The surface covered by this binder was a largely nonpolar patch on an HNH nuclease domain-containing protein from Alphaproteobacteria. Two stretches of the target chain met there, presenting leucines, prolines and a phenylalanine, with polar and charged groups alongside.

The target sequence: MTARSAYHHLYNLSAWRRRLRPEHLAREPLCRACLRRGIVNDGTLTASGTRQGNPKRCRLVVDHVIPHRGDPALFLDPGNLQTLCPDDHDQNKQRLEARGFSEERGADGWPVDPQHPANR

The starting minibinder, 65 residues long: MTYIEAYIVSVLGSVELRAEDVIEFLEEYAKHKGVNVKVRLLGSELVKREPDYSLYLLVFQVEVQ

Structure prediction before any mutation:
């Protein structure tokens, strides 16, 4: 999480700190993006599968799949969460920042973000 | 000023509907913008039941303090 997020303050909510984040980590304890690449990353590896040498990056991030954009229905939806390592989280944020929407697709292969051009 | 906010929320499996979480969210979001509000739930309605999740319509009254 960066200090520049317009929504940083929402991650101090009790619902996030005490329920949403810890419950999601219990359900999904590995970086999802790494797992798609065949890498089992519990927060101790870089996105390329090497040992993470920076202690401050030996962690997992819980992030929203569909950017919530201040919508409580999207923010508080436990089905709208994913676990990422810091490298994949940074990459995802860079892509979102550049595009304005998420490229993530659901099980049917269709983009999940309402702002995706295919859903406009 | 008093207005209505309505949301369709998804609840996974047996997870209980948590209107309090939406109230906390709305009050904090407004406070961050410099507005104090009091939020209360007016009603809830099951909209759709699926094997893995349920959709609820939640309706809130928002009163600017």
């Amino acid at each position: 999480m960066t200090a520049r997020s317009a929504y940083h303050h929402l991650y101090n909510l009790s619902a996030w700190r005490r329920r949403l984040r810890p419950e999601h980590l219990a359900r999904e304890p590995l970086c999802r993006a790494c797992l798609r690449r065949g890498i089992v990353n519990d927060g101790t590896l870089t996105a390329s599968g090497t040992r993470q040498g920076n202690p401050k990056r030996c962690r997992l991030v819980v992030d929203h799949v569909i950017p919530h954009r201040g919508d409580p229905a999207l923010f508080l939806d436990p089905g709208n969460l994913q676990t990422l390592c810091p490298d994949d989280h940074d990459q995802n944020k860079q892509r979102l920042e550049a595009r304005g929407f998420s490229e993530e697709r659901g099980a049917d292969g269709w983009p999940v973000d309402p702002q995706h051009p295919a859903n406009r | 000023m008093t207005y209505i906010e309505a949301y369709i929320v998804s609840v996974l499996g047996s997870v209980e509907l948590r209107a309090e979480d939406v109230i906390e969210f709305l009050e904090e979001y407004a406070k961050h913008k410099g507005v104090n509000v009091k939020v209360r739930l007016l009603g809830s309605e099951l909209v759709k039941r699926e094997p893995d999740y349920s959709l609820y319509l939640l309706v809130f009254q928002v009163e600017v303090q």

The binder's first helix lay across both stretches, reaching target Leu10 and Leu13 in one and Pro72, Phe75 and Leu76 in the other, while its first strand and the following loop added contacts to the second. All structures and outcomes here were computational predictions, untested by experiment. Each variant was compared with the reference, meaning the best design up to that point, and every substitution was in the binder.

The first variant carried Leu57His, at a position in the third strand that had no steady contact with the target. It ranked far worse, and the binder could no longer be placed with confidence. Interface contacts did not explain this; a polar histidine may have disturbed the binder's own packing.

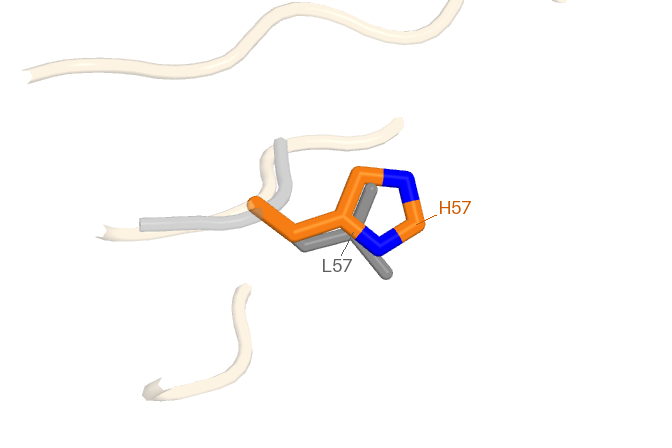
Leu57His, overlaid on the reference pose, with the old side chain gray and the new orange; target residues, blue elsewhere, were too distant to draw. Each close-up shows one of several predicted models, with close polar atoms joined by dashes; the text follows the consensus of the predictions, so the two can differ.

Leu12Asn+His32Val changed a loop leucine that rested on target Pro78 and a helix histidine that lay against target His9. The modelled interaction became much weaker, with no reliable arrangement of the two chains. Either contact could have mattered, since the substitutions came together.

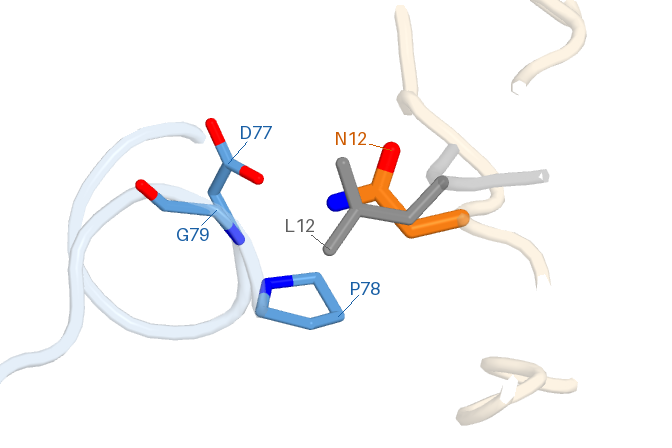
Leu12Asn beside target Asp77, Pro78 and Gly79.

Glu24Trp replaced a helix glutamate that leaned on target Leu13 and hydrogen-bonded to the backbone of Ser14. Predicted binding weakened sharply, and the binder's position became uncertain. Tryptophan is bulky and cannot accept a hydrogen bond as a carboxylate does, which probably made it a poor fit.

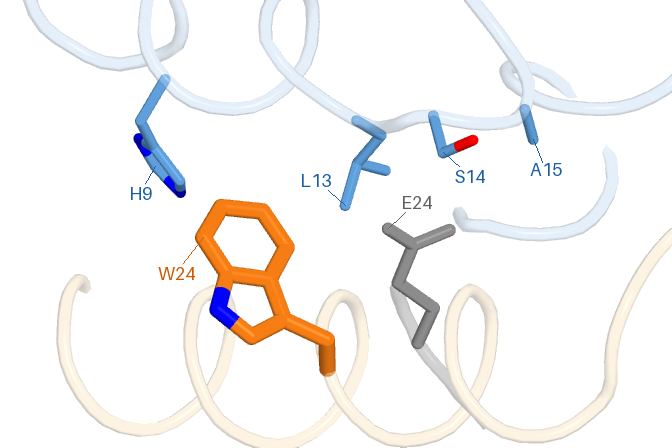
Glu24Trp with target His9, Leu13, Ser14 and Ala15.

In the first strand, Val9Leu lengthened a side chain that sat against target Ala73. This variant ranked worse. The leucine only grazed target Pro72 and Ala73, and binder Phe25 lost contact with target Asp71. The compact, beta-branched valine seemed better shaped for this strand position.

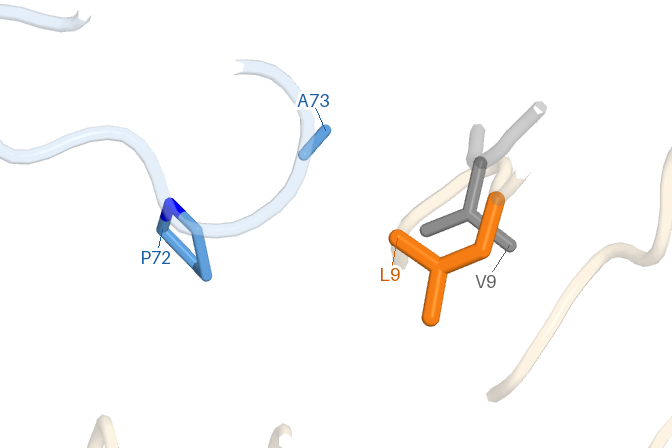
Val9Leu near target Pro72 and Ala73.

Asp21Arg reversed the charge of a helix residue that touched target Ala15 and Leu76 and formed a salt bridge with Arg19. The modelled interface deteriorated severely, leaving no dependable complex. A likely cause was that a long, positive side chain now faced the target's arginine.

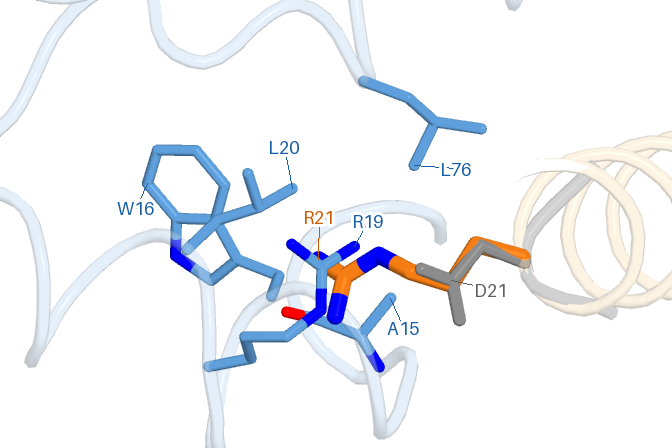
Asp21Arg, overlaid on the reference pose, among target Ala15, Trp16, Arg19, Leu20 and Leu76.

Tyr7Ile+Asp21Leu altered that same salt-bridging aspartate along with a strand tyrosine that lay on target Pro72. The pair was predicted to bind more weakly. Both new residues kept the packing partners of the old, but the salt bridge was gone. Binder Arg18 and Glu24 gained hydrogen bonds to the target backbone, while Phe25 and Tyr29 lost some packing. The missing charge pair plausibly contributed, though its effect was not isolated.

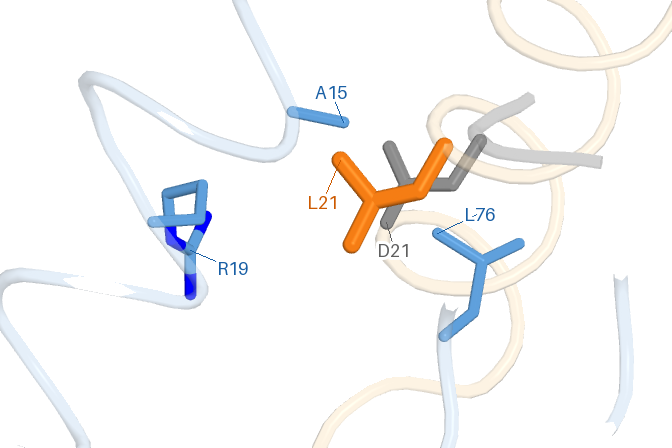
Asp21Leu with target Ala15, Arg19 and Leu76.

Glu24Lys put an amine where the glutamate had bonded to the backbone of target Ser14. It ranked far below the reference and gave no trustworthy binding geometry. Lysine offers length and flexibility, but presumably could not replace a hydrogen-bond acceptor.

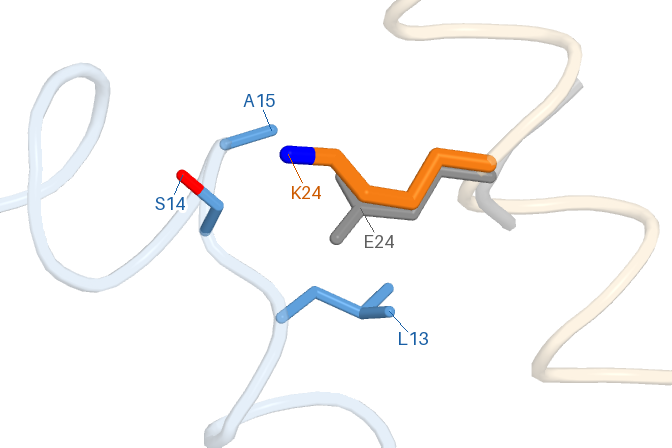
Glu24Lys, overlaid on the reference pose, by target Leu13, Ser14 and Ala15.

Glu24Leu made the same neighbor of target Leu13 and Ser14 nonpolar. The modelled interaction was far weaker, and its geometry unresolved. Although one leucine can pack well against another, that apparently could not make up for the lost hydrogen bond.

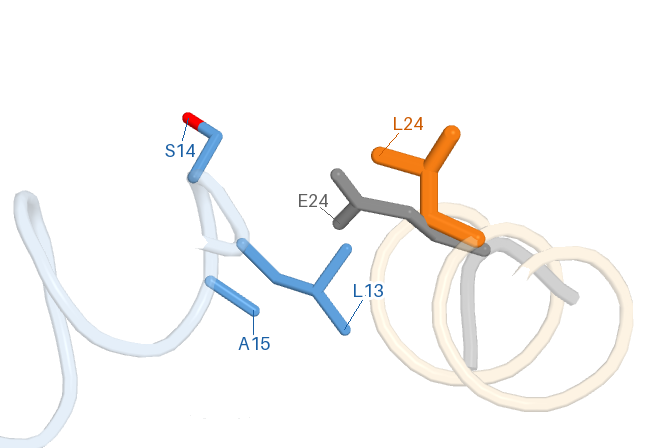
Glu24Leu next to target Leu13, Ser14 and Ala15.

Asp21Leu+Glu24Asp changed both the partner of target Arg19 and the partner of the Ser14 backbone. The variant ranked worse, and where it sat on the target was unclear. Leucine could not form the salt bridge, and the shorter aspartate may have fallen short of the backbone, but their shares could not be separated.

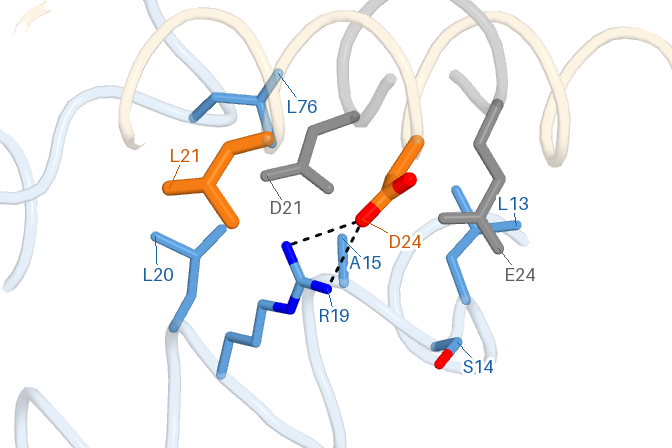
Asp21Leu+Glu24Asp with target Leu13, Ser14, Ala15, Arg19, Leu20 and Leu76.

Phe25Met+His32Leu exchanged the histidine beside target His9 and a phenylalanine nestled among target Leu10, Leu13, Gly70, Asp71, Pro72 and Phe75. Binding was predicted to be much weaker, and no convincing complex emerged. A flexible methionine may have filled that hollow less well than a flat ring, although losing the histidine could also have been responsible.

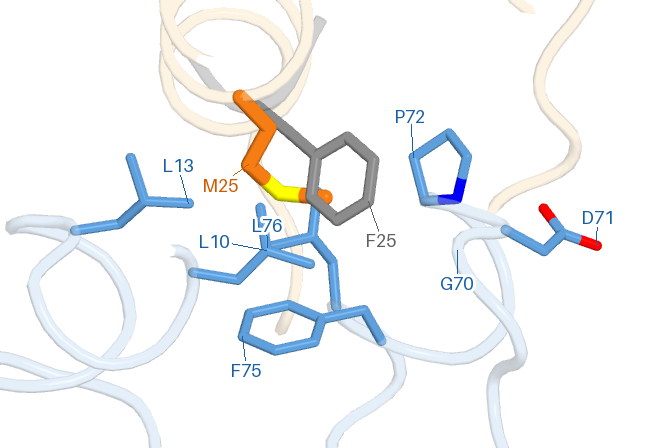
Phe25Met, overlaid on the reference pose, amid target Leu10, Leu13, Gly70, Asp71, Pro72, Phe75 and Leu76.

With Glu24Val, a short branched residue took the glutamate's place against target Leu13 and the Ser14 backbone. The ranking fell steeply, and the binder had no well-defined placement. Valine lacks a side-chain acceptor and is less comfortable in a helix; both may have counted.

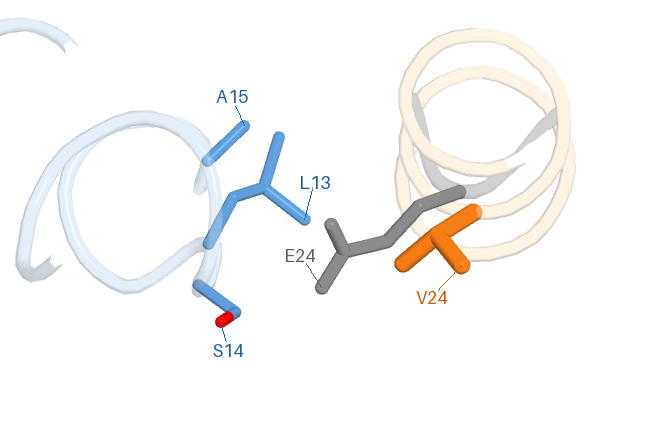
Glu24Val, overlaid on the reference pose, near target Leu13, Ser14 and Ala15.

His32Thr changed only the residue lying against target His9. The modelled interaction got weaker, and the docking became doubtful. Threonine was perhaps too small to reproduce the contact between the two rings.

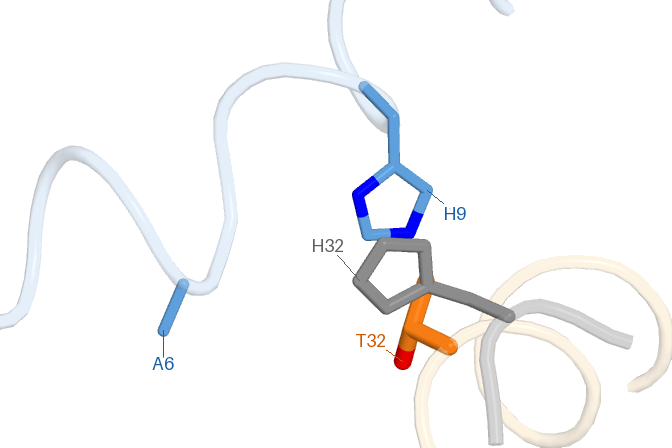
His32Thr with target Ala6 and His9.

Ala6Ser added a hydroxyl in the first strand, at a position without lasting target contact. This variant ranked better and became the reference. The serine did not engage the target either, and binder Phe25 lost its contact with target Asp71, so the contacts left the gain unexplained.

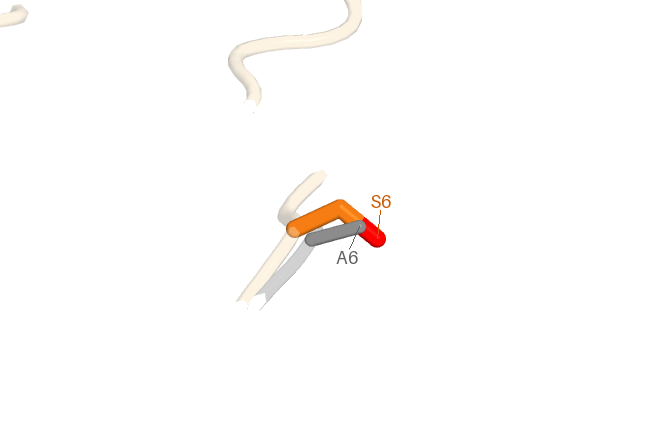
Ala6Ser, with no target residue near enough to draw.

On that background, His32Phe placed a larger, nonpolar ring where histidine had met target His9. Predicted binding weakened. The phenylalanine reached target Ala6, His8 and His9, and binder Phe25 regained target Asp71, but binder Glu24 stopped packing against target Ser14. Broader contact here may have shifted the helix unfavorably, or histidine's polarity may have mattered.

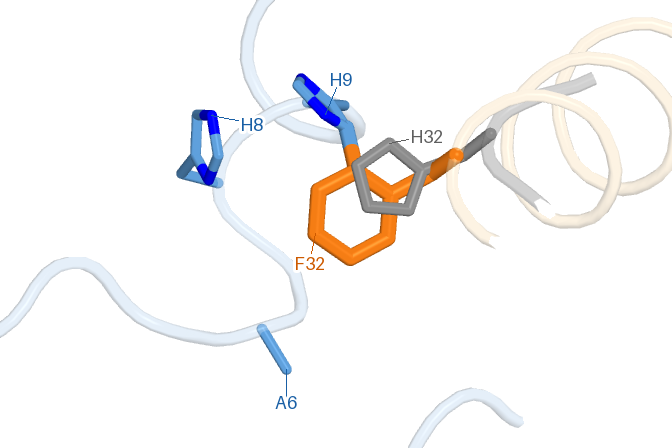
His32Phe alongside target Ala6, His8 and His9.

Leu26Trp+Glu28Tyr brought aromatic rings into the helix, replacing a leucine that brushed target Pro72 and a glutamate that rested on target His9 and Leu13. The modelled interface deteriorated greatly, and the chains could not be reliably positioned. Crowding by either ring was a possible cause.

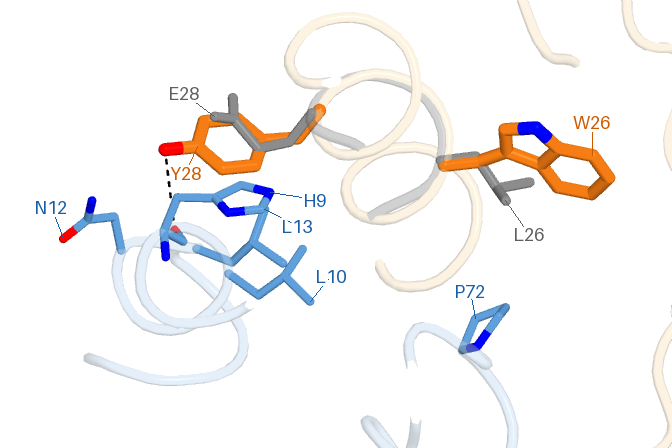
Leu26Trp+Glu28Tyr with target His9, Leu10, Asn12, Leu13 and Pro72.

Ile4Thr+Ser10Ala changed the first strand, where the isoleucine had no regular target contact and the serine only skimmed target Asp77. The variant was predicted to bind more tightly, and both substitutions joined Ala6Ser in the reference. Thr4 still lacked a steady partner and Ala10 still skimmed Asp77, but binder Val22 now met target Pro72, and binder Phe25 met target Asp71. The benefit may have come indirectly through the seating of the helix, and neither substitution could be credited alone.

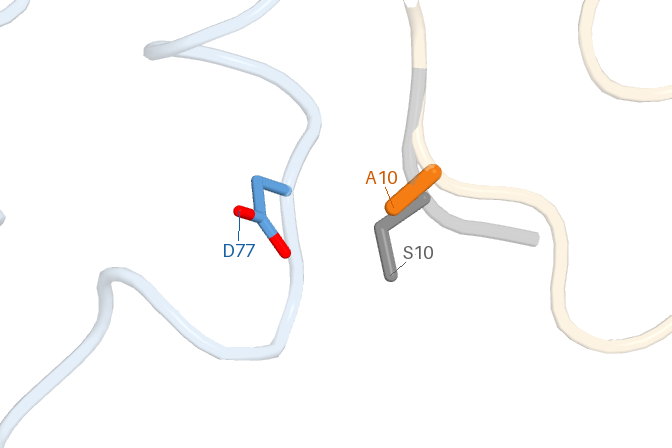
Ser10Ala beside target Asp77.

Tyr7Glu swapped the binder ring lying on target Pro72 for a carboxylate. It ranked much worse, without a credible bound arrangement. Aromatic rings pack well on proline, and glutamate probably gave up that fit while bringing negative charge near target Asp71.

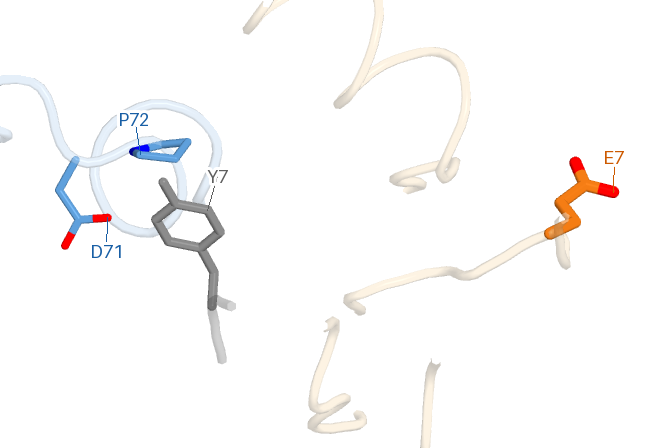
Tyr7Glu, overlaid on the reference pose, by target Asp71 and Pro72.

Glu24Arg replaced the glutamate that, in this reference, touched target Leu13 and Ser14 and bonded to the latter's backbone. The modelled interaction weakened drastically, and the binding mode was left in doubt. Arginine's side chain donates hydrogen bonds, so a missing acceptor was again the simplest reading.

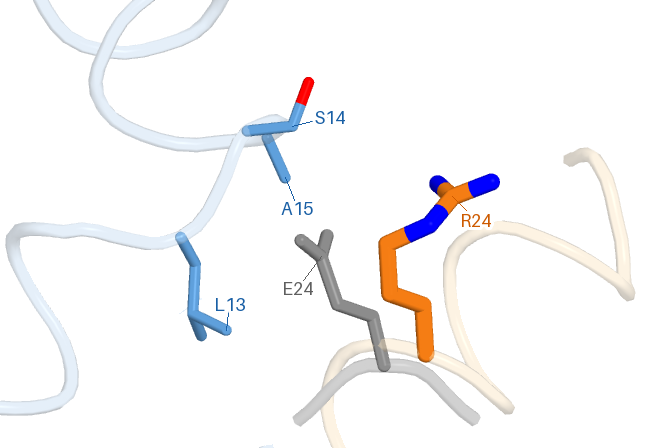
Glu24Arg, overlaid on the reference pose, with target Leu13, Ser14 and Ala15.

Tyr29Asp put a small acid in place of a helix tyrosine that lay against target Tyr7, Leu10 and Gly70. The modelled interface improved, making this variant the reference. Asp29 hydrogen-bonded to target His9, and binder Glu24 gained a bond to the backbone of target Ala15. The tyrosine's packing disappeared, as did the contacts of binder Val22, Phe25 and Glu28 with target Pro72, Asp71 and His9, respectively. The new polar interactions apparently outweighed those losses.

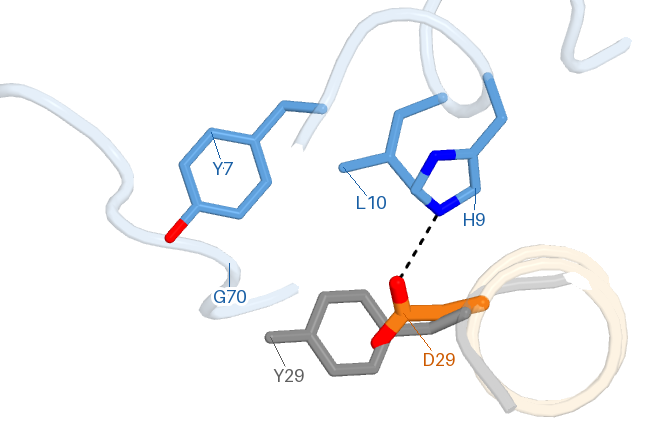
Tyr29Asp among target Tyr7, His9, Leu10 and Gly70.

The best design overall was therefore Ile4Thr+Ala6Ser+Ser10Ala+Tyr29Asp. It ranked far better than the starting binder, and its interface was predicted with confidence.

Its sequence: MTYTESYIVAVLGSVELRAEDVIEFLEEDAKHKGVNVKVRLLGSELVKREPDYSLYLLVFQVEVQ

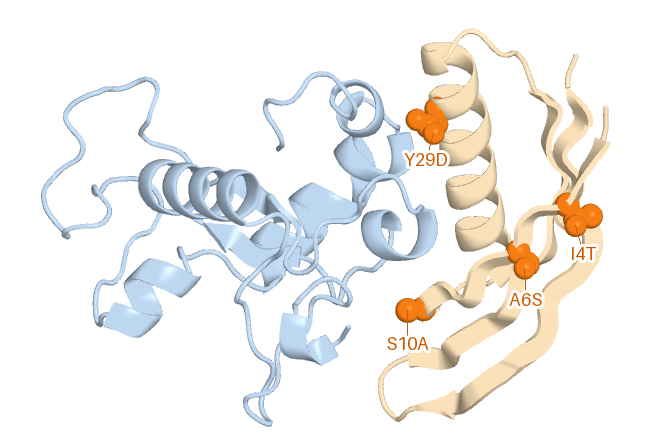
The whole final complex, with the target pale blue, the binder pale orange and the side chains that differed from the start as orange spheres.

So what did this target want from a binder? The predictions favored a helix with a nonpolar center and well-placed acids around it. Binder Phe25 occupied the hollow formed by target Leu10, Leu13, Gly70, Pro72 and Phe75, with binder Val22 on target Leu76. An aromatic ring appeared to suit that hollow, although Phe25 was never changed alone. Among the binder's acids, Asp21 paired with target Arg19, Asp29 bonded to target His9, and Glu24 held the target backbone at Ser14 and Ala15. The evidence was strongest for Glu24, where every single substitution, whether aromatic, aliphatic or positive, ranked far worse.

Around these, the predictions favored binder His32 against target His9, an aromatic residue at binder position 7 on target Pro72, and a compact valine at position 9 on target Ala73. Binder Leu12 covered target Pro78, though its importance was not isolated. The strand substitutions at positions 4, 6 and 10 were worth carrying forward despite making little direct contact, and Leu57 was worth leaving alone. The predictions argued against removing or reversing the charge at binder positions 21 and 24, putting an acid at position 7, enlarging positions 26 and 28 together, or assuming that a bigger side chain touching more of the target would make a better design.